Substitutions in a minibinder against ClpS

The target was the ATP-dependent Clp protease adapter protein ClpS from the Rhizobium/Agrobacterium group.

Target sequence: MVDNDIALKPKTRTKLKLDKPKLYKVILVNDDYTPREFVIMVLRAVFRMSEDTGYRVMMTAHKLGSCVVVVCTKDIAETKAKEAIDLAKEMGFPLMFTTEPEE

Starting binder sequence: GMAEDIKAGLTMNREEVELFRDFMARMYELAKERLRRLGRGDPRLEARIQVFKDLTDYFQARAEELAVEEAAEQ

Predicted structure:
């Protein structure tokens, strides 16, 4: 029996699952200037966290340098990160969120 | 501007708006006390005080708008 799977499986396509939107992480980056209370307030207002979850995310970023906040589609991740950064910027704080692909 | 960017890009419920108002009001009072203790002009600190006051006023007005909207839903 001749295996013709090589000819039928183009290198550039795999599964229908490749049609799903790629997911992106939004990452809170620790800094030494933004008040802890404000970080929690942003996590609640922009990312809809409870106070307890916001505290834990803030403390993880404090201890480890950063913390993943949410995983979502690229457009939502960029929009939410921008909202959080702009809110902090308007209030004079250097609070930063980044986005990167989830691998 | 600042107030328009917040309004256009972020939807807060009344509890959240009041938390931000109260936080900004505390920052305003702390910055005024710092300026008073400094005993002289400091244009950068004075600009920060004005920002905190404007944001406190913005969030107060927003809280009042949300209170009216909540009453109208009943």

All structures and binding effects described here came from computation, not from measurement.

In the first round, Leu19Ala in the binder's second helix left the modelled interface about the same. Leucine had only grazed the target's Met41 and Arg44, and alanine still brushed Met41, so the longer side chain seemed to contribute little. The starting design remained the current lead.

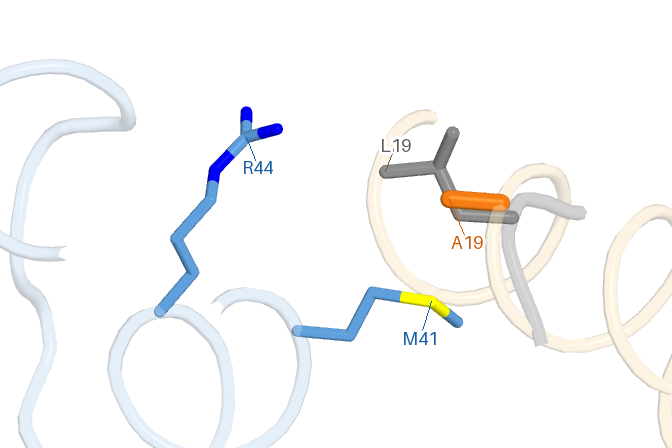
Leu19Ala beside target Met41 and Arg44, with the old side chain in gray, the new one in orange and target residues in blue. Throughout, dashed lines are the polar contacts of just the one model drawn; the description keeps to bonds found in a majority of the models.

Glu4Ala, in the first helix, improved the modelled interface and gave a new lead. Neither side chain made steady contact with the target, so the contacts did not explain the gain. Alanine's preference for helices may have played a part.

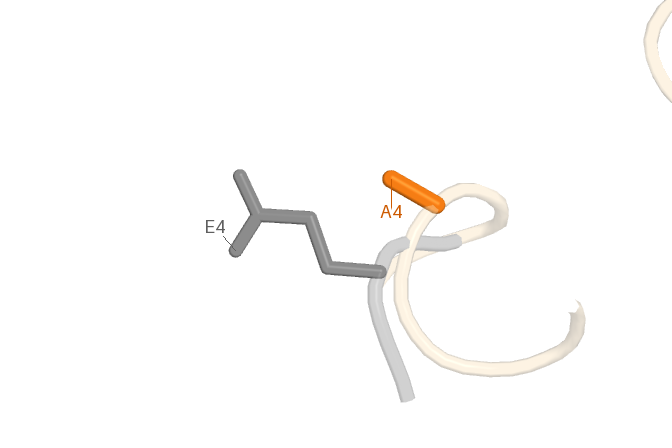
Glu4Ala, with no target residue near enough to be drawn.

With Phe23Met in the second helix, the modelled interface deteriorated sharply. The ring had rested against the target's Pro35, Glu37, Phe38, Met41 and Phe93, whereas the variant could not be placed reliably. Methionine is also hydrophobic, which suggested that this patch called for a broad, rigid aromatic surface. Phe23 was kept.

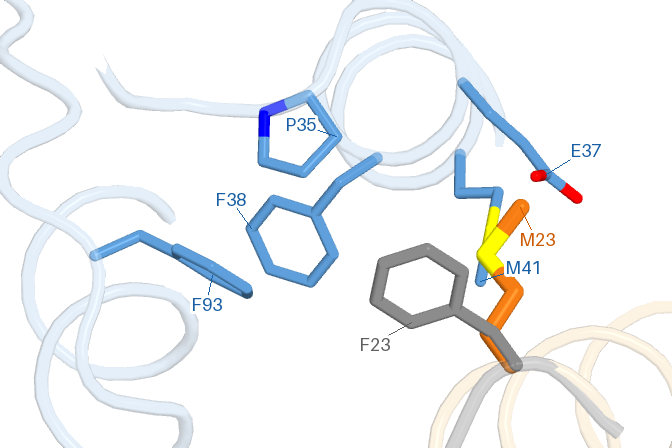
Phe23Met overlaid on the earlier pose, with target Pro35, Glu37, Phe38, Met41 and Phe93.

Glu16Asn, in the same helix, also caused a large deterioration. Glutamate had lain against the target's Ala45 and formed a salt bridge with its Arg48. Asparagine is shorter and neutral, so it could not supply that charge pair, and no dependable binding pose emerged.

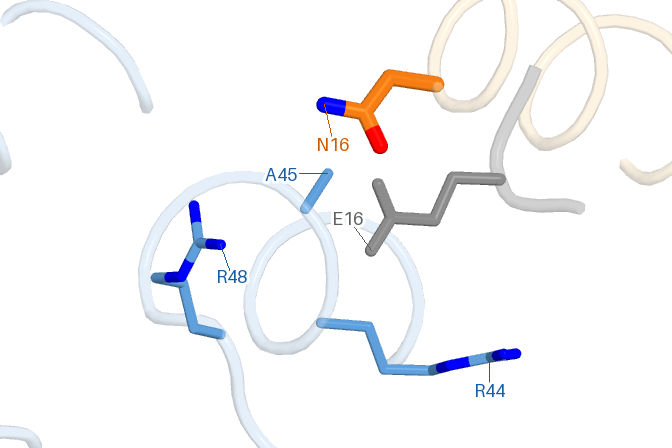
Glu16Asn with target Arg44, Ala45 and Arg48.

The next round tried Phe52Ile in the third helix, and the modelled interface deteriorated severely. Phenylalanine had made only glancing contact with the target's Met91, yet the variant had no convincing pose. So light a contact hardly explained the loss; the ring may also have supported the binder's own fold.

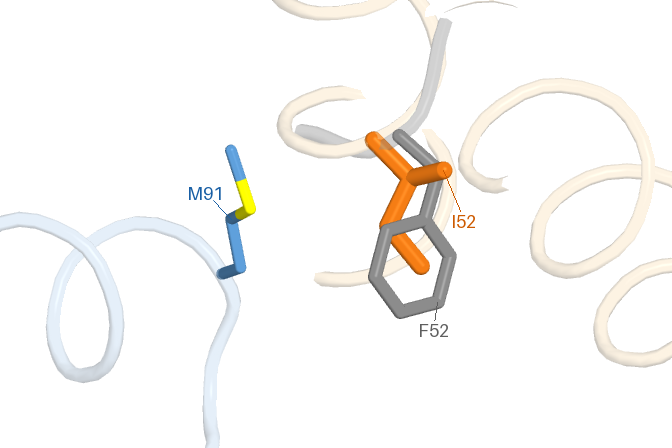
Phe52Ile overlaid on the earlier pose, beside target Met91.

Glu16Asp improved the modelled interface and joined Glu4Ala in the current lead. Aspartate kept the contact with the target's Ala45 and the salt bridge to its Arg48, and added a bridge to its Arg44, although the binder's Thr11 lost a backbone hydrogen bond to target Arg48. Since asparagine, of nearly the same size, had fared so poorly, negative charge appeared to be what this position required.

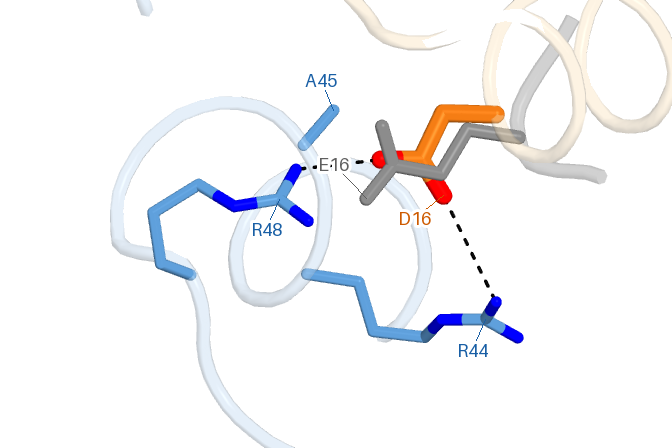
Glu16Asp with target Arg44, Ala45 and Arg48.

Farther along the second helix, Arg26Val made the modelled interface much worse. Arginine had formed a salt bridge with the target's Glu37, and the variant's placement was uncertain. Valine has neither the charge nor the reach for that pairing and is less suited to a helix, any of which could have mattered.

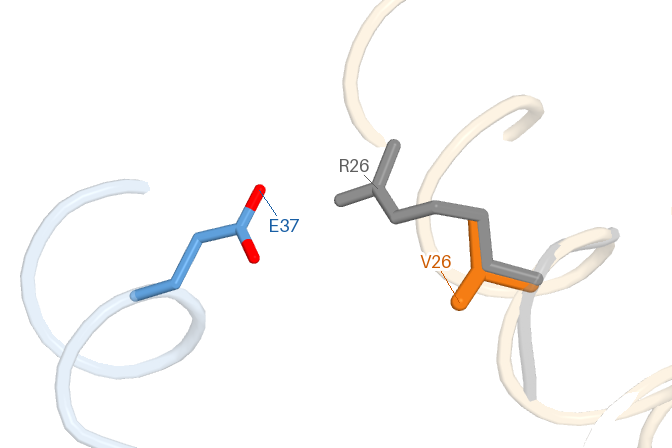
Arg26Val overlaid on the earlier pose, beside target Glu37.

After Ile6Met in the first helix, the modelled interface deteriorated. Isoleucine had sat against the target's Glu90, while methionine only skimmed that residue and Leu87. The more flexible chain probably packed less snugly, and Ile6 stayed.

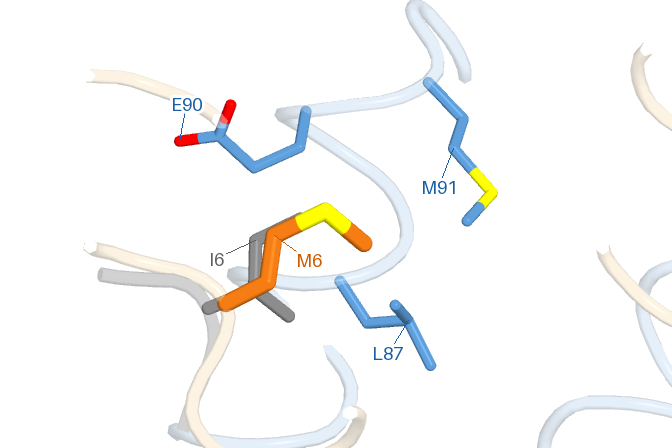
Ile6Met with target Leu87, Glu90 and Met91.

Phe20Trp, in the second helix, brought a steep deterioration. Phenylalanine had nestled among the target's Phe38, Met41, Val42, Ala45, Leu87 and Met91, but no trustworthy pose was found with tryptophan. The likeliest reading was that this hydrophobic pocket had no room for the larger ring system.

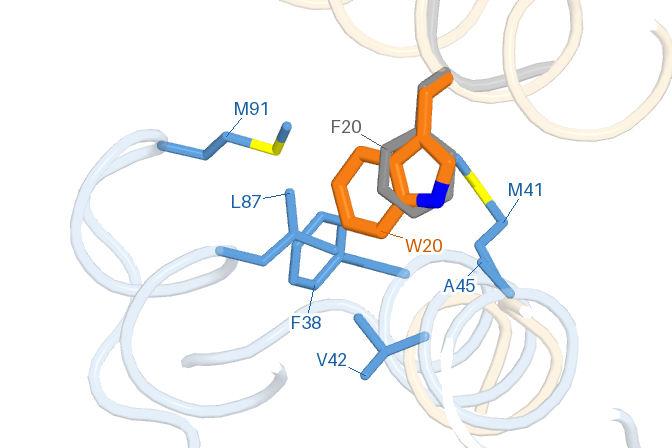
Phe20Trp overlaid on the earlier pose, among target Phe38, Met41, Val42, Ala45, Leu87 and Met91.

Leu55Phe in the third helix left the modelled interface essentially level. Leucine had touched the target's Met91; phenylalanine reached Glu90 as well, and the binder's Val51 came against Met91. The added contacts brought no clear predicted benefit, and the substitution was not carried forward.

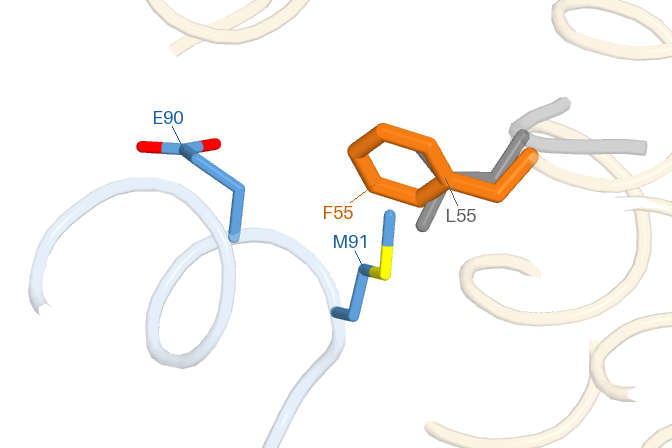
Leu55Phe with target Glu90 and Met91.

Under Ala8Asn, in the first helix, the modelled interface deteriorated. Alanine had lightly touched the target's Val46, Glu83 and Leu87. Asparagine held no lasting contact, and the binder's Met12 lost its packing against target Ala45 and Leu87. A polar residue with a weak preference for helices may have unsettled this stretch.

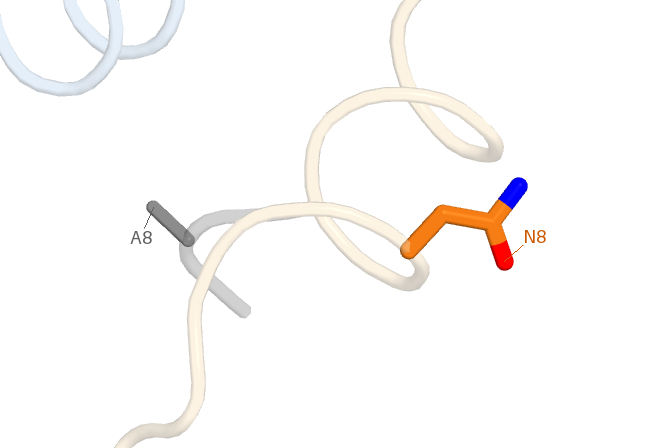
Ala8Asn with the old binder overlaid on the new pose and no target residue near enough to be drawn.

Met12Val, in the loop between the first two helices, worsened the modelled interface greatly. Methionine had reached the target's Ala45 and Leu87, and the variant could not be positioned with confidence. The short, branched valine perhaps fell short of that surface or fitted the loop poorly.

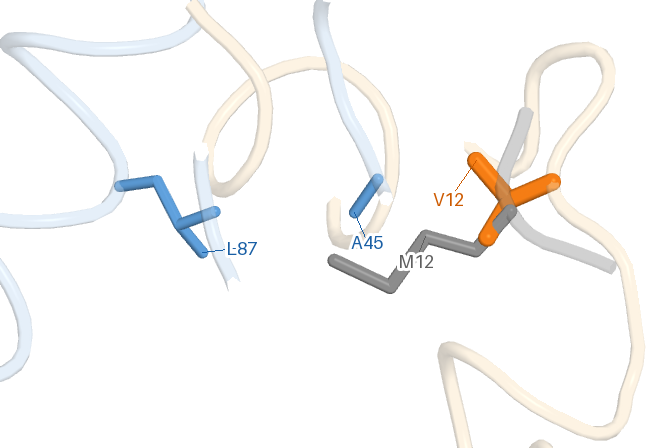
Met12Val overlaid on the earlier pose, with target Ala45 and Leu87.

At the next loop position, Asn13Ser made the modelled interface deteriorate. Asparagine's faint contact with the target's Arg48 disappeared, and the binder's Met12 came away from target Leu87. Binder Met2 and Leu10 gained contacts with target Glu90 and Val46, respectively, but binder Asp5 now lay near the like charge of Glu90. The lost packing and this repulsion may have outweighed the gains.

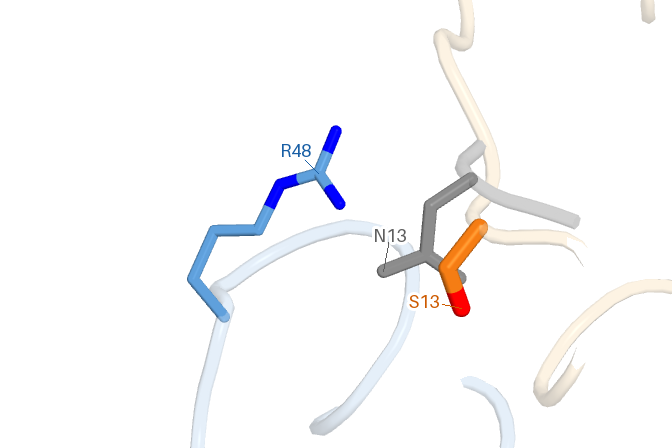
Asn13Ser beside target Arg48.

Leu19Ala was then tried again, now alongside Ala4 and Asp16, and the modelled interface held about steady. As before, a marginal contact with the target's Arg44 went and one with its Met41 remained. The current lead kept its leucine.

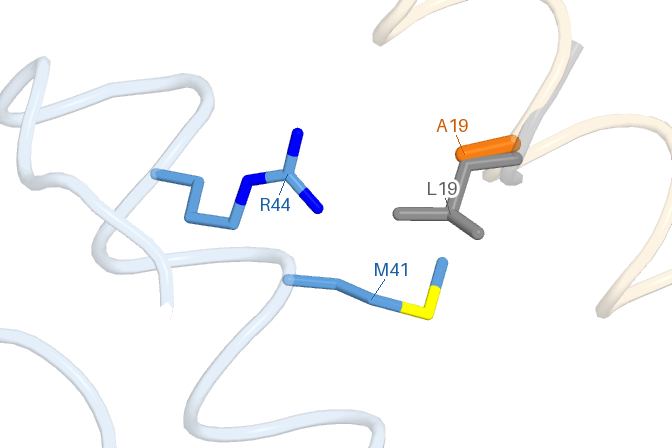
Leu19Ala with target Met41 and Arg44.

With Leu19Glu, the modelled interface deteriorated drastically. Leucine's light contacts with the target's Met41 and Arg44 gave way to an unreliable pose, even though an acid might have paired with the arginine. Because alanine had been tolerated, the new charge was the likelier cause, perhaps by lying too near target Met41 or the binder's own Glu15 and Asp16.

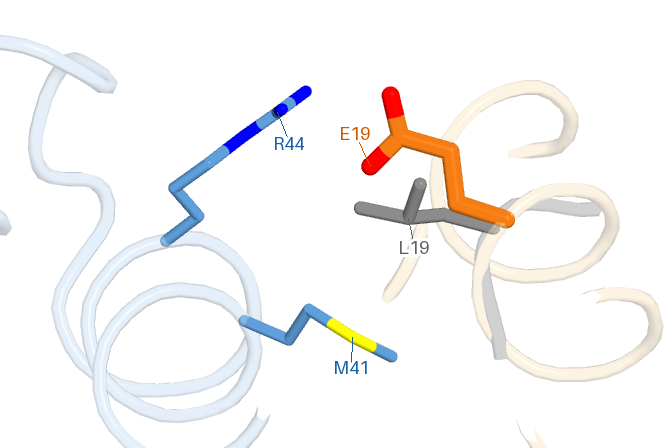
Leu19Glu overlaid on the earlier pose, with target Met41 and Arg44.

Asp5Phe, in the first helix, improved the modelled interface greatly and entered the current lead. Aspartate had made no steady contact, whereas phenylalanine settled against the target's Phe38, Leu87, Glu90 and Met91. The pose shifted: binder Ala3 gained a backbone hydrogen bond to target Glu90, and binder Ala4 met target Asp86 and Leu87. In exchange, the binder's Ile6, Met12 and Asp16 lost their packing against target Glu90, Leu87 and Ala45, respectively. The gain plausibly came from covering hydrophobic surface with a ring while removing a negative charge from an acidic neighborhood.

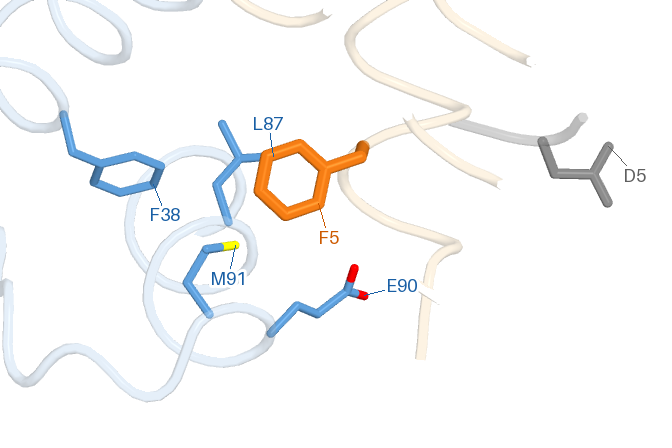
Asp5Phe with the old binder overlaid on the new pose, among target Phe38, Leu87, Glu90 and Met91.

Near the binder's amino terminus, Met2Val made no appreciable difference to the modelled interface. Both side chains merely brushed the target's Glu90, consistent with a peripheral position, and methionine was retained.

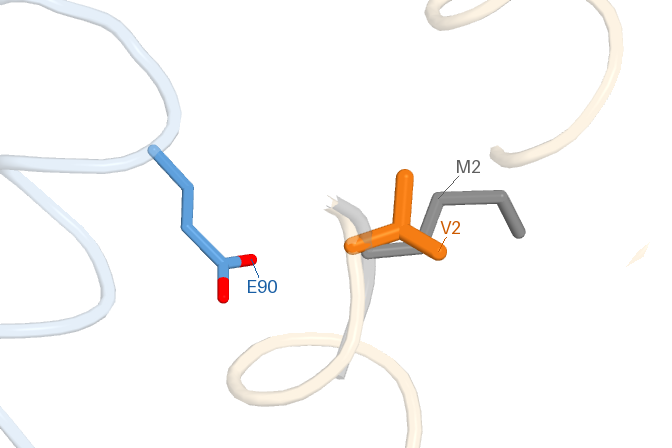
Met2Val beside target Glu90.

Ala8Ile left the modelled interface comparable to that of the current lead and was not adopted. Alanine had just reached the target's Leu87, while isoleucine leaned on its Ala45. The position seemed to accept a larger nonpolar residue more readily than asparagine, although the two were tried in different leads.

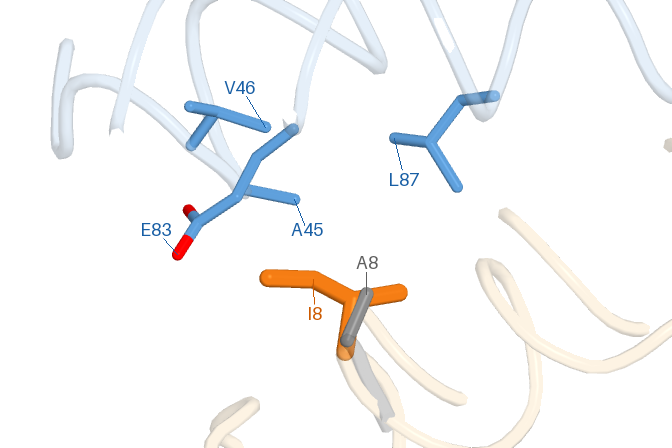
Ala8Ile with target Ala45, Val46, Glu83 and Leu87.

The best design of the series carried Glu4Ala, Asp5Phe and Glu16Asp, and its modelled interface was much improved over the start, with a confidently predicted pose.

Final binder sequence: GMAAFIKAGLTMNREDVELFRDFMARMYELAKERLRRLGRGDPRLEARIQVFKDLTDYFQARAEELAVEEAAEQ

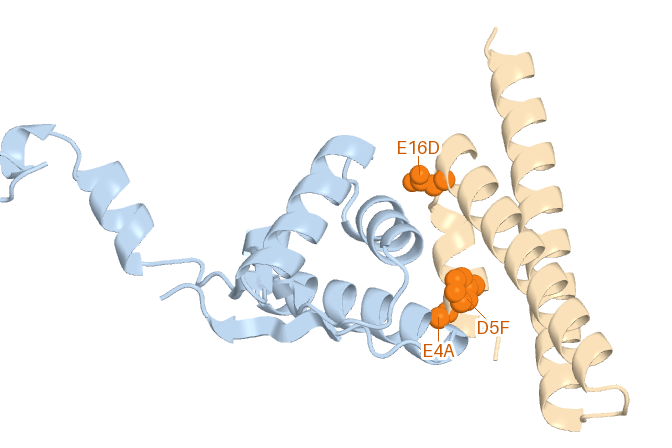
The whole final complex, with the target in pale blue, the binder in pale orange and the side chains that differ from the start as orange spheres.

Overall, the predictions favored a binder that covered the target's hydrophobic surface with phenylalanines. In the final model, binder Phe5 lay against target Phe38, Leu87 and Met91, binder Phe20 against target Met41 and Ala45, and binder Phe23 against a patch including target Phe38, Met41 and Phe93. The binder's Met12 and Phe52 added packing against target Ala45 and Met91, respectively. Shape appeared to matter as well as hydrophobicity, since valine at 12, tryptophan at 20, methionine at 23 and isoleucine at 52 were all strongly disfavored.

Around this center, the predictions favored complementary charges: an acid at binder position 16, preferably aspartate, which joined Glu15 in pairing with target Arg44, and arginine at 26 facing target Glu37. Elsewhere in the binder they preferred alanine to glutamate at 4, isoleucine to methionine at 6 and asparagine to serine at 13, and they argued against asparagine at 8 or 16 and glutamate at 19. The nonpolar exchanges tried at positions 2, 8, 19 and 55 were tolerated but offered no clear gain in predicted binding.